# A nanobody against an actinomycete STAS domain protein

The target was a STAS domain-containing protein from Actinomycetes, and the sequence used may be just one domain of it. The site lay toward its C-terminal end, where helical surfaces rich in leucine and valine meet acidic loops and the tail of the chain. None of these nanobodies was made or assayed, so every structure and every effect on binding is a computed prediction.

Target sequence: MHFTMRIDGTAARVTVHGDIDYTTLPTLRAAAAGLPPQVTELVWDLHDARFMDVAGLHLLFEQPSQGGSPRKTTVTNLAPQPLRLLVLATEVNPALELADLLPDTPPAASLDD

Starting nanobody: EVQLVESGGGLVQPGGSLRLSCAASGRGYFPLTMGWYRQAPGKGRELVAGIRGSSGRTGYADSVKGRFTISRDNAKNTLYLQMNSLRPEDTAVYYCAFKVVDLDAEYPKQYNYWGQGTLVTVSS

Computed backbone of the complex, before any changes:
Amino acid sequence: MHFTMRIDGTAARVTVHGDIDYTTLPTLRAAAAGLPPQVTELVWDLHDARFMDVAGLHLLFEQPSQGGSPRKTTVTNLAPQPLRLLVLATEVNPALELADLLPDTPPAASLDD
Amino acid sequence: EVQLVESGGGLVQPGGSLRLSCAASGRGYFPLTMGWYRQAPGKGRELVAGIRGSSGRTGYADSVKGRFTISRDNAKNTLYLQMNSLRPEDTAVYYCAFKVVDLDAEYPKQYNYWGQGTLVTVSS
């Protein structure tokens, strides 16, 4: 597993190449923790992550503990297996909100279209 | 594919109440957000109330807070809007909308579905 990172102003995109599991989680957490403080938005691009286990739930739903302004975390390009894991997790624990992870195109435009 | 059918609109006096219903049908999707929008004559469509698919967390436009309540019945796959203390400025066509993810696609896509609208007229 490896990742690539692109930072553009206040937004960061981390693209994951390979599986998300307990062996890869520390590396991905470190990537997020190392983001500059001006980054308020983080996008996980998972188009090359075909498999995700419970470690992926911890990565995506557990926001870094911070005082003040929390970073918004979203995920794009979910493959079928990671998506079904996320859906199952939210069915078991309704406190987990899949809608918070999935990018809205501008919220009004998403719902107006 | 999701189909949404609204009902419960009509003519009501100021201070009155109405309950709108939105029956959803279809399979193979997960609702991310569900909501009620309205469009008054000469205005754009605006979000009135929303509810999250998993948590059930709700949100309201400032103009309707305390008067309107969004809710859902998952067993009947139906979204509701209870409208109390209605005012003439609440007159609009009300639309329900679902934002969903398709569970059966090889690469999941998000879709927006809209009902046909139901007219609410608040007048003496």
């Amino acid at each position: 597993m490896h990742f690539t990172m692109r930072i553009d102003g206040t937004a960061a995109r981390v693209t994951v190449h390979g599986d998300i599991d307990y062996t890869t989680l520390p590396t991905l957490r470190a990537a997020a923790a190392g983001l500059p403080p001006q980054v308020t938005e983080l996008v996980w691009d998972l188009h090359d992550a075909r498999f995700m286990d419970v470690a992926g739930l911890h990565l995506l739903f557990e926001q870094p503990s911070q005082g003040g302004s929390p970073r918004k975390t979203t995920v794009t390009n979910l493959a079928p297996q990671p998506l079904r894991l996320l859906v199952l997790a939210t069915e078991v624990n309704p406190a987990l909100e899949l809608a918070d992870l999935l990018p809205d195109t501008p919220p009004a435009a998403s719902l107006d279209d | 594919e999701v189909q949404l059918v609204e009902s419960g609109g009509g003519l009501v006096q100021p201070g009155g109440s109405l309950r709108l219903s939105c029956a959803a049908s279809g399979r193979g999707y997960f609702p991310l957000t569900m909501g009620w929008y309205r469009q008054a004559p000469g205005k754009g469509r605006e979000l009135v109330a929303g509810i999250r698919g998993s948590s059930g967390r709700t949100g309201y436009a400032d103009s309707v807070k305390g008067r309107f309540t969004i809710s859902r019945d998952n067993a009947k796959n139906t979204l509701y809007l209870q409208m109390n203390s209605l005012r003439p400025e609440d007159t609009a066509v009300y639309y329900c909308a679902f934002k969903v993810v398709d569970l059966d696609a090889e690469y999941p896509k998000q879709y927006n579905y809209w009902g046909q609208g139901t007219l609410v007229t608040v007048s003496s």

Residues are numbered sequentially along each chain, not by an antibody scheme. In the starting model, the nanobody's CDR1 covered target V87, L98, A99 and L102, its CDR2 faced target E97 and D100, and its CDR3 reached target L83, R84 and D104. Each mutant was built on the best design so far and compared with it.

## CDR2 and the surrounding loops

The first mutant, G53N, replaced a CDR2 glycine that only grazed target E97. Predicted affinity was essentially unchanged, and the mutation was not kept. The asparagine stayed at the margin of E97 while the nanobody shifted, with framework L47 taking over from W114 against target L111.

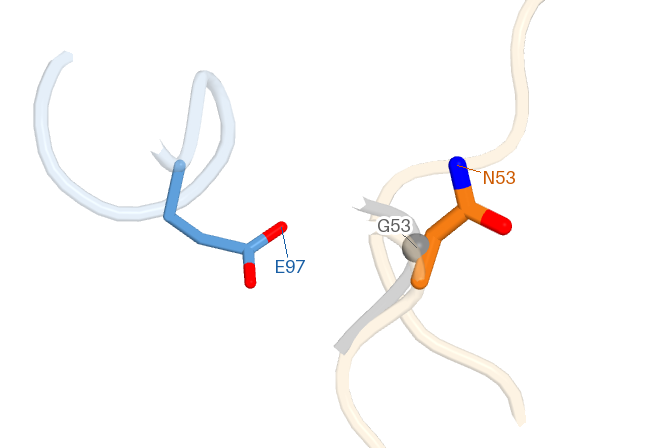
G53N beside target E97, with the old side chain in gray, the new one in orange and target residues in blue, as in all the close-ups. Here and below, any dashes link polar atoms that lie close in one sampled model; the description keeps to bonds found in a majority of the models.

G53L put leucine in place of the same glycine next to target E97. This was expected to reduce affinity, and it was dropped. The nanobody could no longer be placed reliably. Since asparagine had been tolerated, a greasy side chain may suit this polar spot poorly, or leucine may be less able to adopt a glycine's backbone shape.

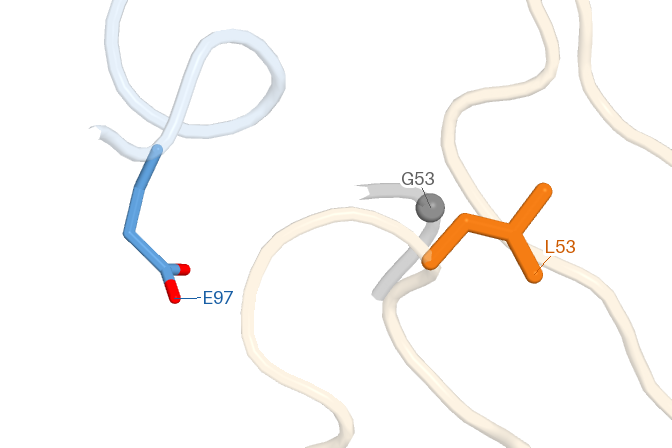
G53L, shown with target E97.

Further along CDR2, G56R changed a residue with no consistent target contact. Predicted affinity hardly moved, and the glycine stayed. The arginine found no partner either, although the nanobody shifted and its W114 left target L111.

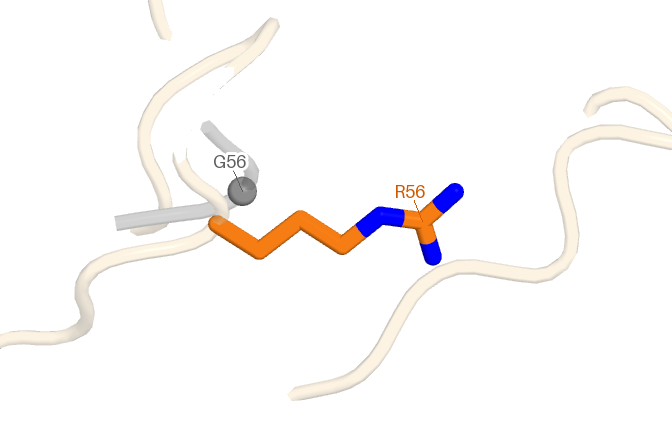
G56R, with no target residue near enough to be drawn.

In CDR3, D104E lengthened an aspartate that brushed target R84. It was expected to make little difference to affinity and was set aside. The glutamate made no lasting contact, and nanobody R57 lost its salt bridge to target D100, apparently at little cost.

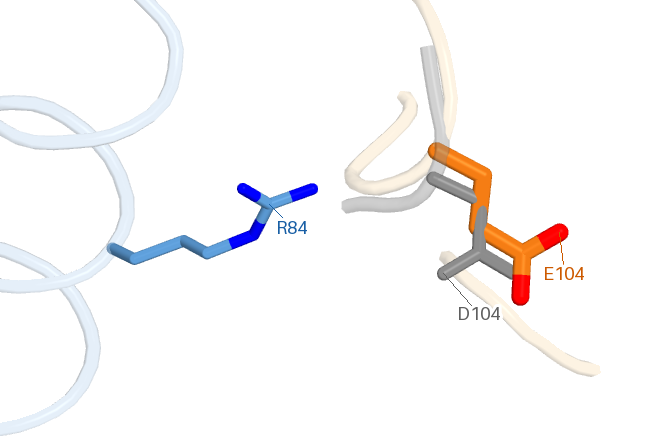
D104E in the nanobody, shown with target R84.

R57K+A97L altered the CDR2 arginine that formed that bridge to target D100, along with an alanine at the base of CDR3 that skimmed target L111. Predicted affinity stayed level, so neither was retained. Both new side chains lacked steady contacts, and nanobody W114 again came off L111. The R57 bridge therefore looked dispensable, perhaps because nanobody R52 also paired with D100.

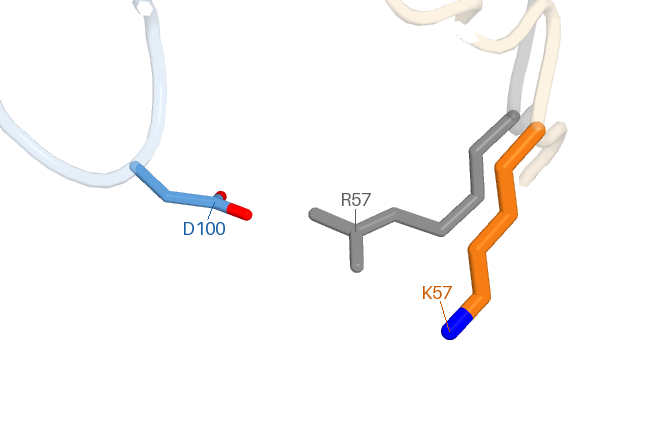
R57K, shown with target D100.

## CDR1 and the surface around target L98 and A99

F30Y+G53L added a hydroxyl to the CDR1 phenylalanine lying against target V87 and L98, and again replaced the glycine near target E97. Predicted affinity decreased sharply, and the pair was discarded. No dependable binding geometry emerged. The loss exceeded that of G53L alone, hinting that the hydroxyl was unwelcome on this nonpolar patch, but F30Y was never tried by itself.

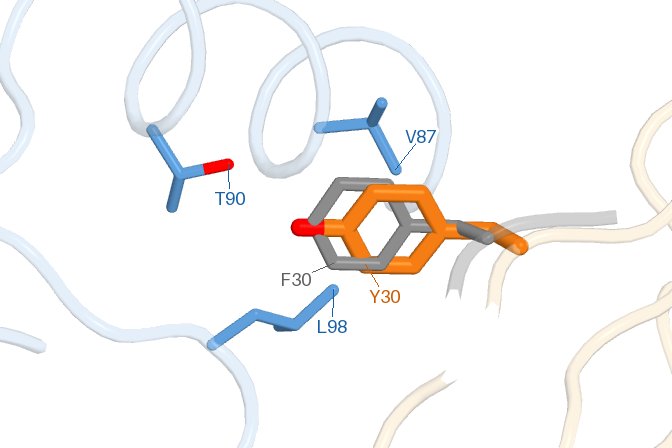
F30Y, shown with target V87, T90 and L98.

T33E+N112L changed a CDR1 threonine lightly touching target A99 and L111, and a CDR3 asparagine lightly touching target S110 and D113. The pair was expected to enhance affinity, and this mutant became the best design so far. Both new residues remained peripheral, E33 near target A99, A108 and A109, and L112 near target P106 and P107. The nanobody resettled, however: its R52 gained a salt bridge and its S54 a hydrogen bond to target E97, its K99 bonded to the backbone of target P106, and its W114 left target L111. The benefit may have come from this repositioning, and cannot be assigned to either mutation alone.

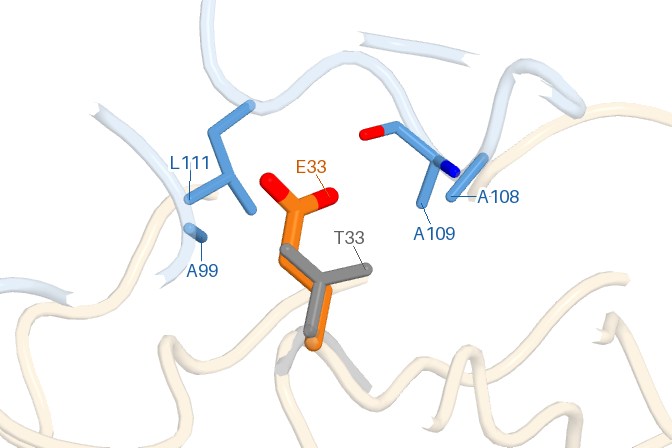
T33E, shown with target A99, A108, A109 and L111.

R52E reversed the charge of the CDR2 arginine that now bridged target E97 and D100. A large decrease in predicted affinity ruled it out. The model gave no convincing complex, probably because a carboxylate would repel the acidic residues that arginine had held.

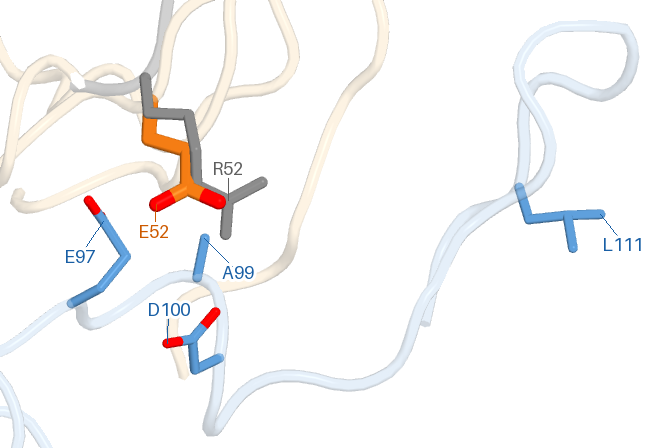
R52E, shown with target E97, A99, D100 and L111.

L32I swapped the CDR1 leucine nestled among target L98, A99 and L102 for its isomer. Modest as it looked, it was expected to reduce affinity greatly and was rejected. The nanobody's placement became uncertain. Isoleucine is just as hydrophobic but branches closer to the backbone, so shape was the likely problem.

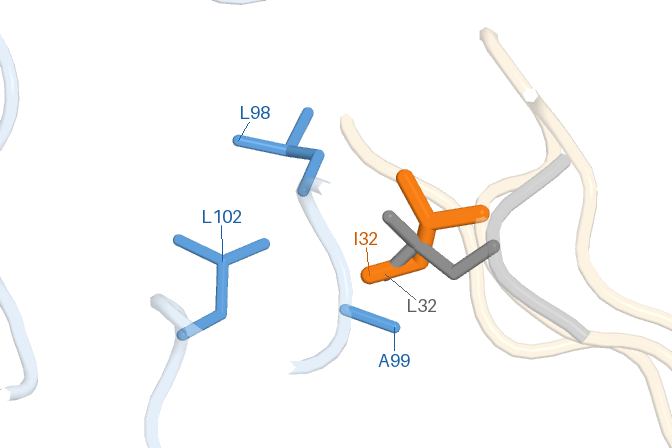
L32I, shown with target L98, A99 and L102.

F30K+P108V replaced the phenylalanine on target V87 and L98 and a CDR3 proline resting on target L83. Predicted affinity was about the same, and neither mutation was carried forward. K30 kept V87, gave up L98 and formed a salt bridge with target E91. V108 contacted target N77, L78, L83 and L102 and made a backbone-to-backbone hydrogen bond with L78, while nanobody V101 lost L83 and CDR2 drew closer to target P94. Gains and losses may have cancelled, but the pairing left each mutation's own effect unknown.

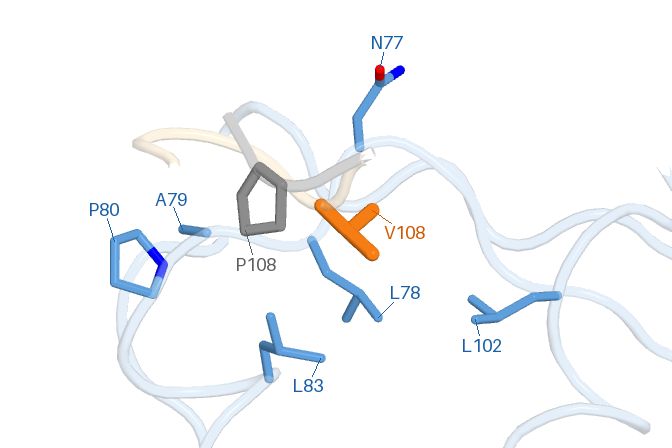
P108V, shown with target N77, L78, A79, P80, L83 and L102.

## The acidic patch at target E97 and D100

S55A+G59N removed the hydroxyl from a CDR2 serine hydrogen-bonded to target E97 and enlarged a glycine at the fringe of target L111. Predicted affinity fell steeply, and both were abandoned. The complex could not be modelled with confidence. Losing the serine's side-chain bond was a plausible cause, though crowding by the asparagine could not be excluded.

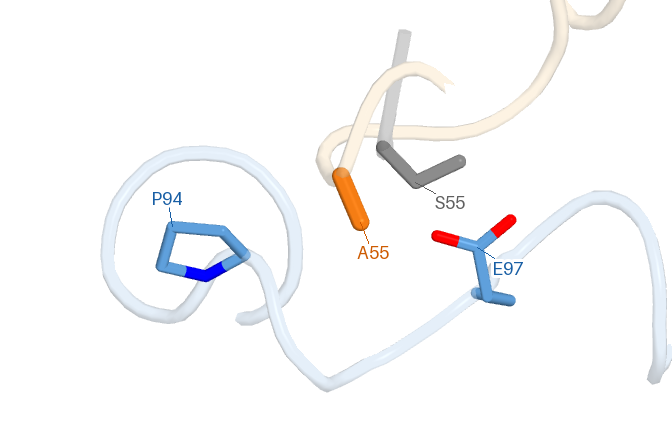
S55A, shown with target P94 and E97.

R52G+S55L took away both the arginine bridging target E97 and D100 and the serine bonded to E97. This mutant was expected to reduce affinity severely and went no further. Again no reliable arrangement was found. The blame could not be divided, but the result fitted the idea that these carboxylates need a positive charge and hydrogen-bond donors opposite them.

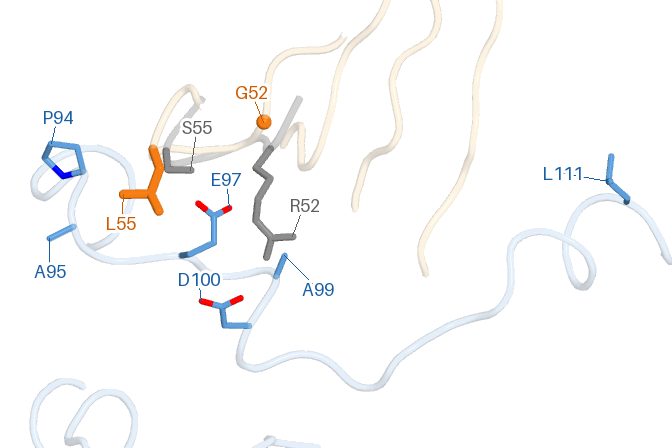
R52G+S55L, shown with target P94, A95, E97, A99, D100 and L111.

## CDR3 and its footprint

P108Q changed only the proline that sat against target L83. Predicted affinity increased, making this the best design so far, with T33E+N112L still in place. The glutamine lay along target T76 and L78, hydrogen-bonded to the backbone of target V75, N77 and L78, and paired its own backbone with L78. Elsewhere, nanobody V101 picked up target L102, nanobody L103 settled against target R84, and S54 bonded to the backbone of target L98. Replacing proline frees a backbone NH, which may explain why valine and glutamine both paired with L78. Glutamine's amide could also satisfy exposed backbone groups at the end of the target strand, which valine's side chain cannot do.

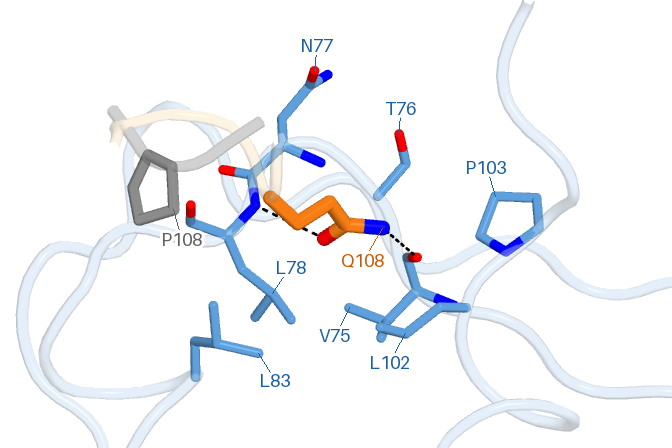
P108Q, shown with target V75, T76, N77, L78, L83, L102 and P103.

Q110W+Y113I replaced a CDR3 glutamine hydrogen-bonded to the backbone of target P103 and a tyrosine with no stable contact. Predicted affinity decreased greatly, and the pair was not adopted. W110 merely grazed target P103 and D104, and I113 still had no partner. The contacts that nanobody S54, V101 and L103 had just gained disappeared, despite new hydrogen bonds from S55 and K99 to the target backbone. The bulky ring may have unseated CDR3, though the tyrosine could have been supporting the loop.

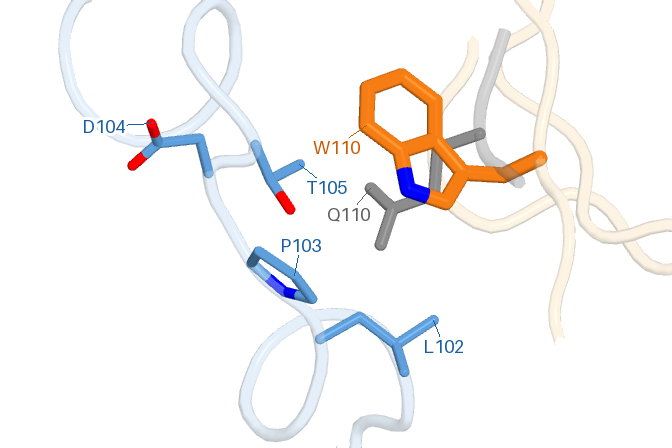
Q110W, shown with target L102, P103, D104 and T105.

Q110H changed that glutamine on its own, again testing its bond to target P103. It was expected to reduce affinity, so glutamine stayed. The histidine leaned on target L102 and T105 but did not reproduce the hydrogen bond. With neither ring making it, that bond seemed worth more than the added packing.

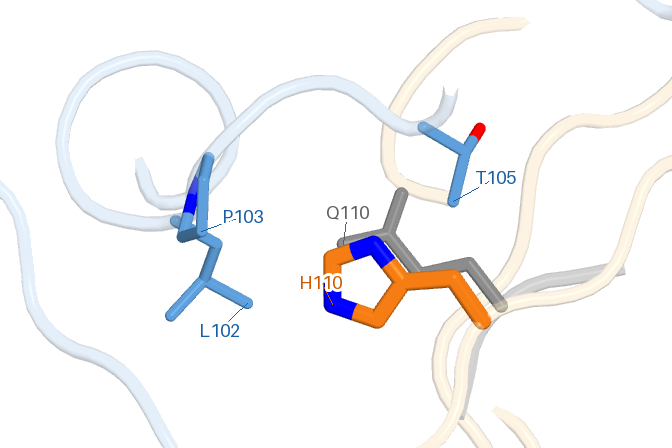
Q110H, shown with target L102, P103 and T105.

E106K reversed the charge of a CDR3 glutamate at the edge of target L78, A79 and P80. Predicted affinity showed no real change, and the mutation was left out. The lysine was just as loosely engaged, and nanobody L103 lost its packing against target R84. With these neighbours all uncharged, the sign of the charge probably mattered little.

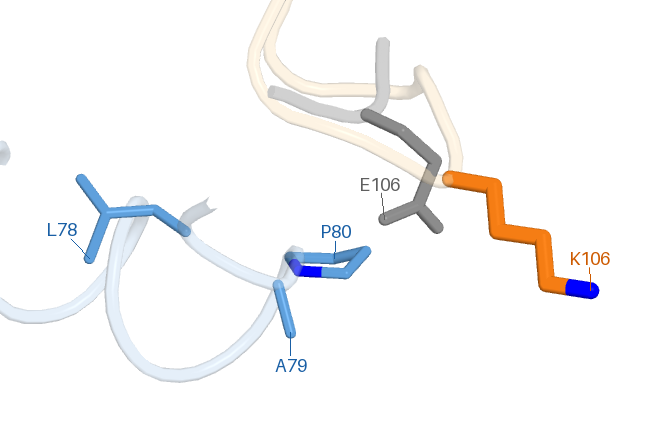
E106K, shown with target L78, A79 and P80.

## What the target wants from a binder

The best design overall was T33E+N112L+P108Q. Its predicted affinity was far higher than that of the starting nanobody, although the modelled interface was only moderately confident.

Final nanobody: EVQLVESGGGLVQPGGSLRLSCAASGRGYFPLEMGWYRQAPGKGRELVAGIRGSSGRTGYADSVKGRFTISRDNAKNTLYLQMNSLRPEDTAVYYCAFKVVDLDAEYQKQYLYWGQGTLVTVSS

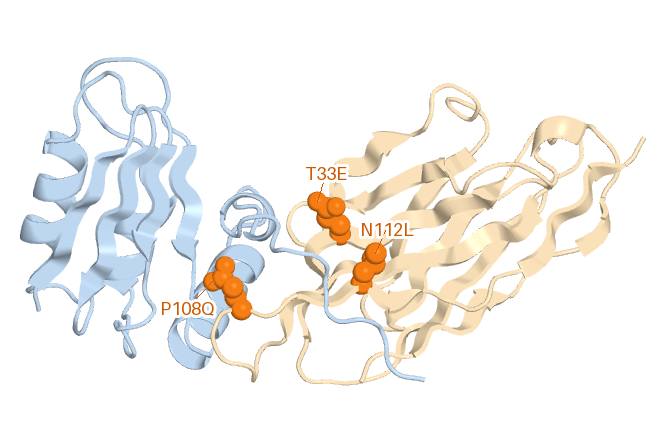
The final complex, with the target in pale blue, the nanobody in pale orange and the side chains that differ from the start as orange spheres.

The predictions favored arginine at nanobody position 52 to bridge target E97 and D100, with small hydrogen-bonding serines at 54 and 55 beside E97. They favored leucine at 32 against target L98, A99 and L102. Nanobody F30, V101 and L103 covered the nonpolar surface extending to target V87 and L83, although 30 accepted lysine alongside P108V. In CDR3, the target's exposed backbone was best served by glutamines, at 108 for V75, N77 and L78 and at 110 for P103. E33 and L112 were favored as a pair, while nanobody K99 and D104 supplied salt bridges to target D104 and R84.

The predictions argued against a negative charge at 52, isoleucine at 32, leucine at 53 and aromatic rings at 110. Stripping the hydroxyl from 55 also looked risky, though it was only tried in combination. The substitutions at 56, 57, 97, 104 and 106, mostly on the rim, brought no predicted gain.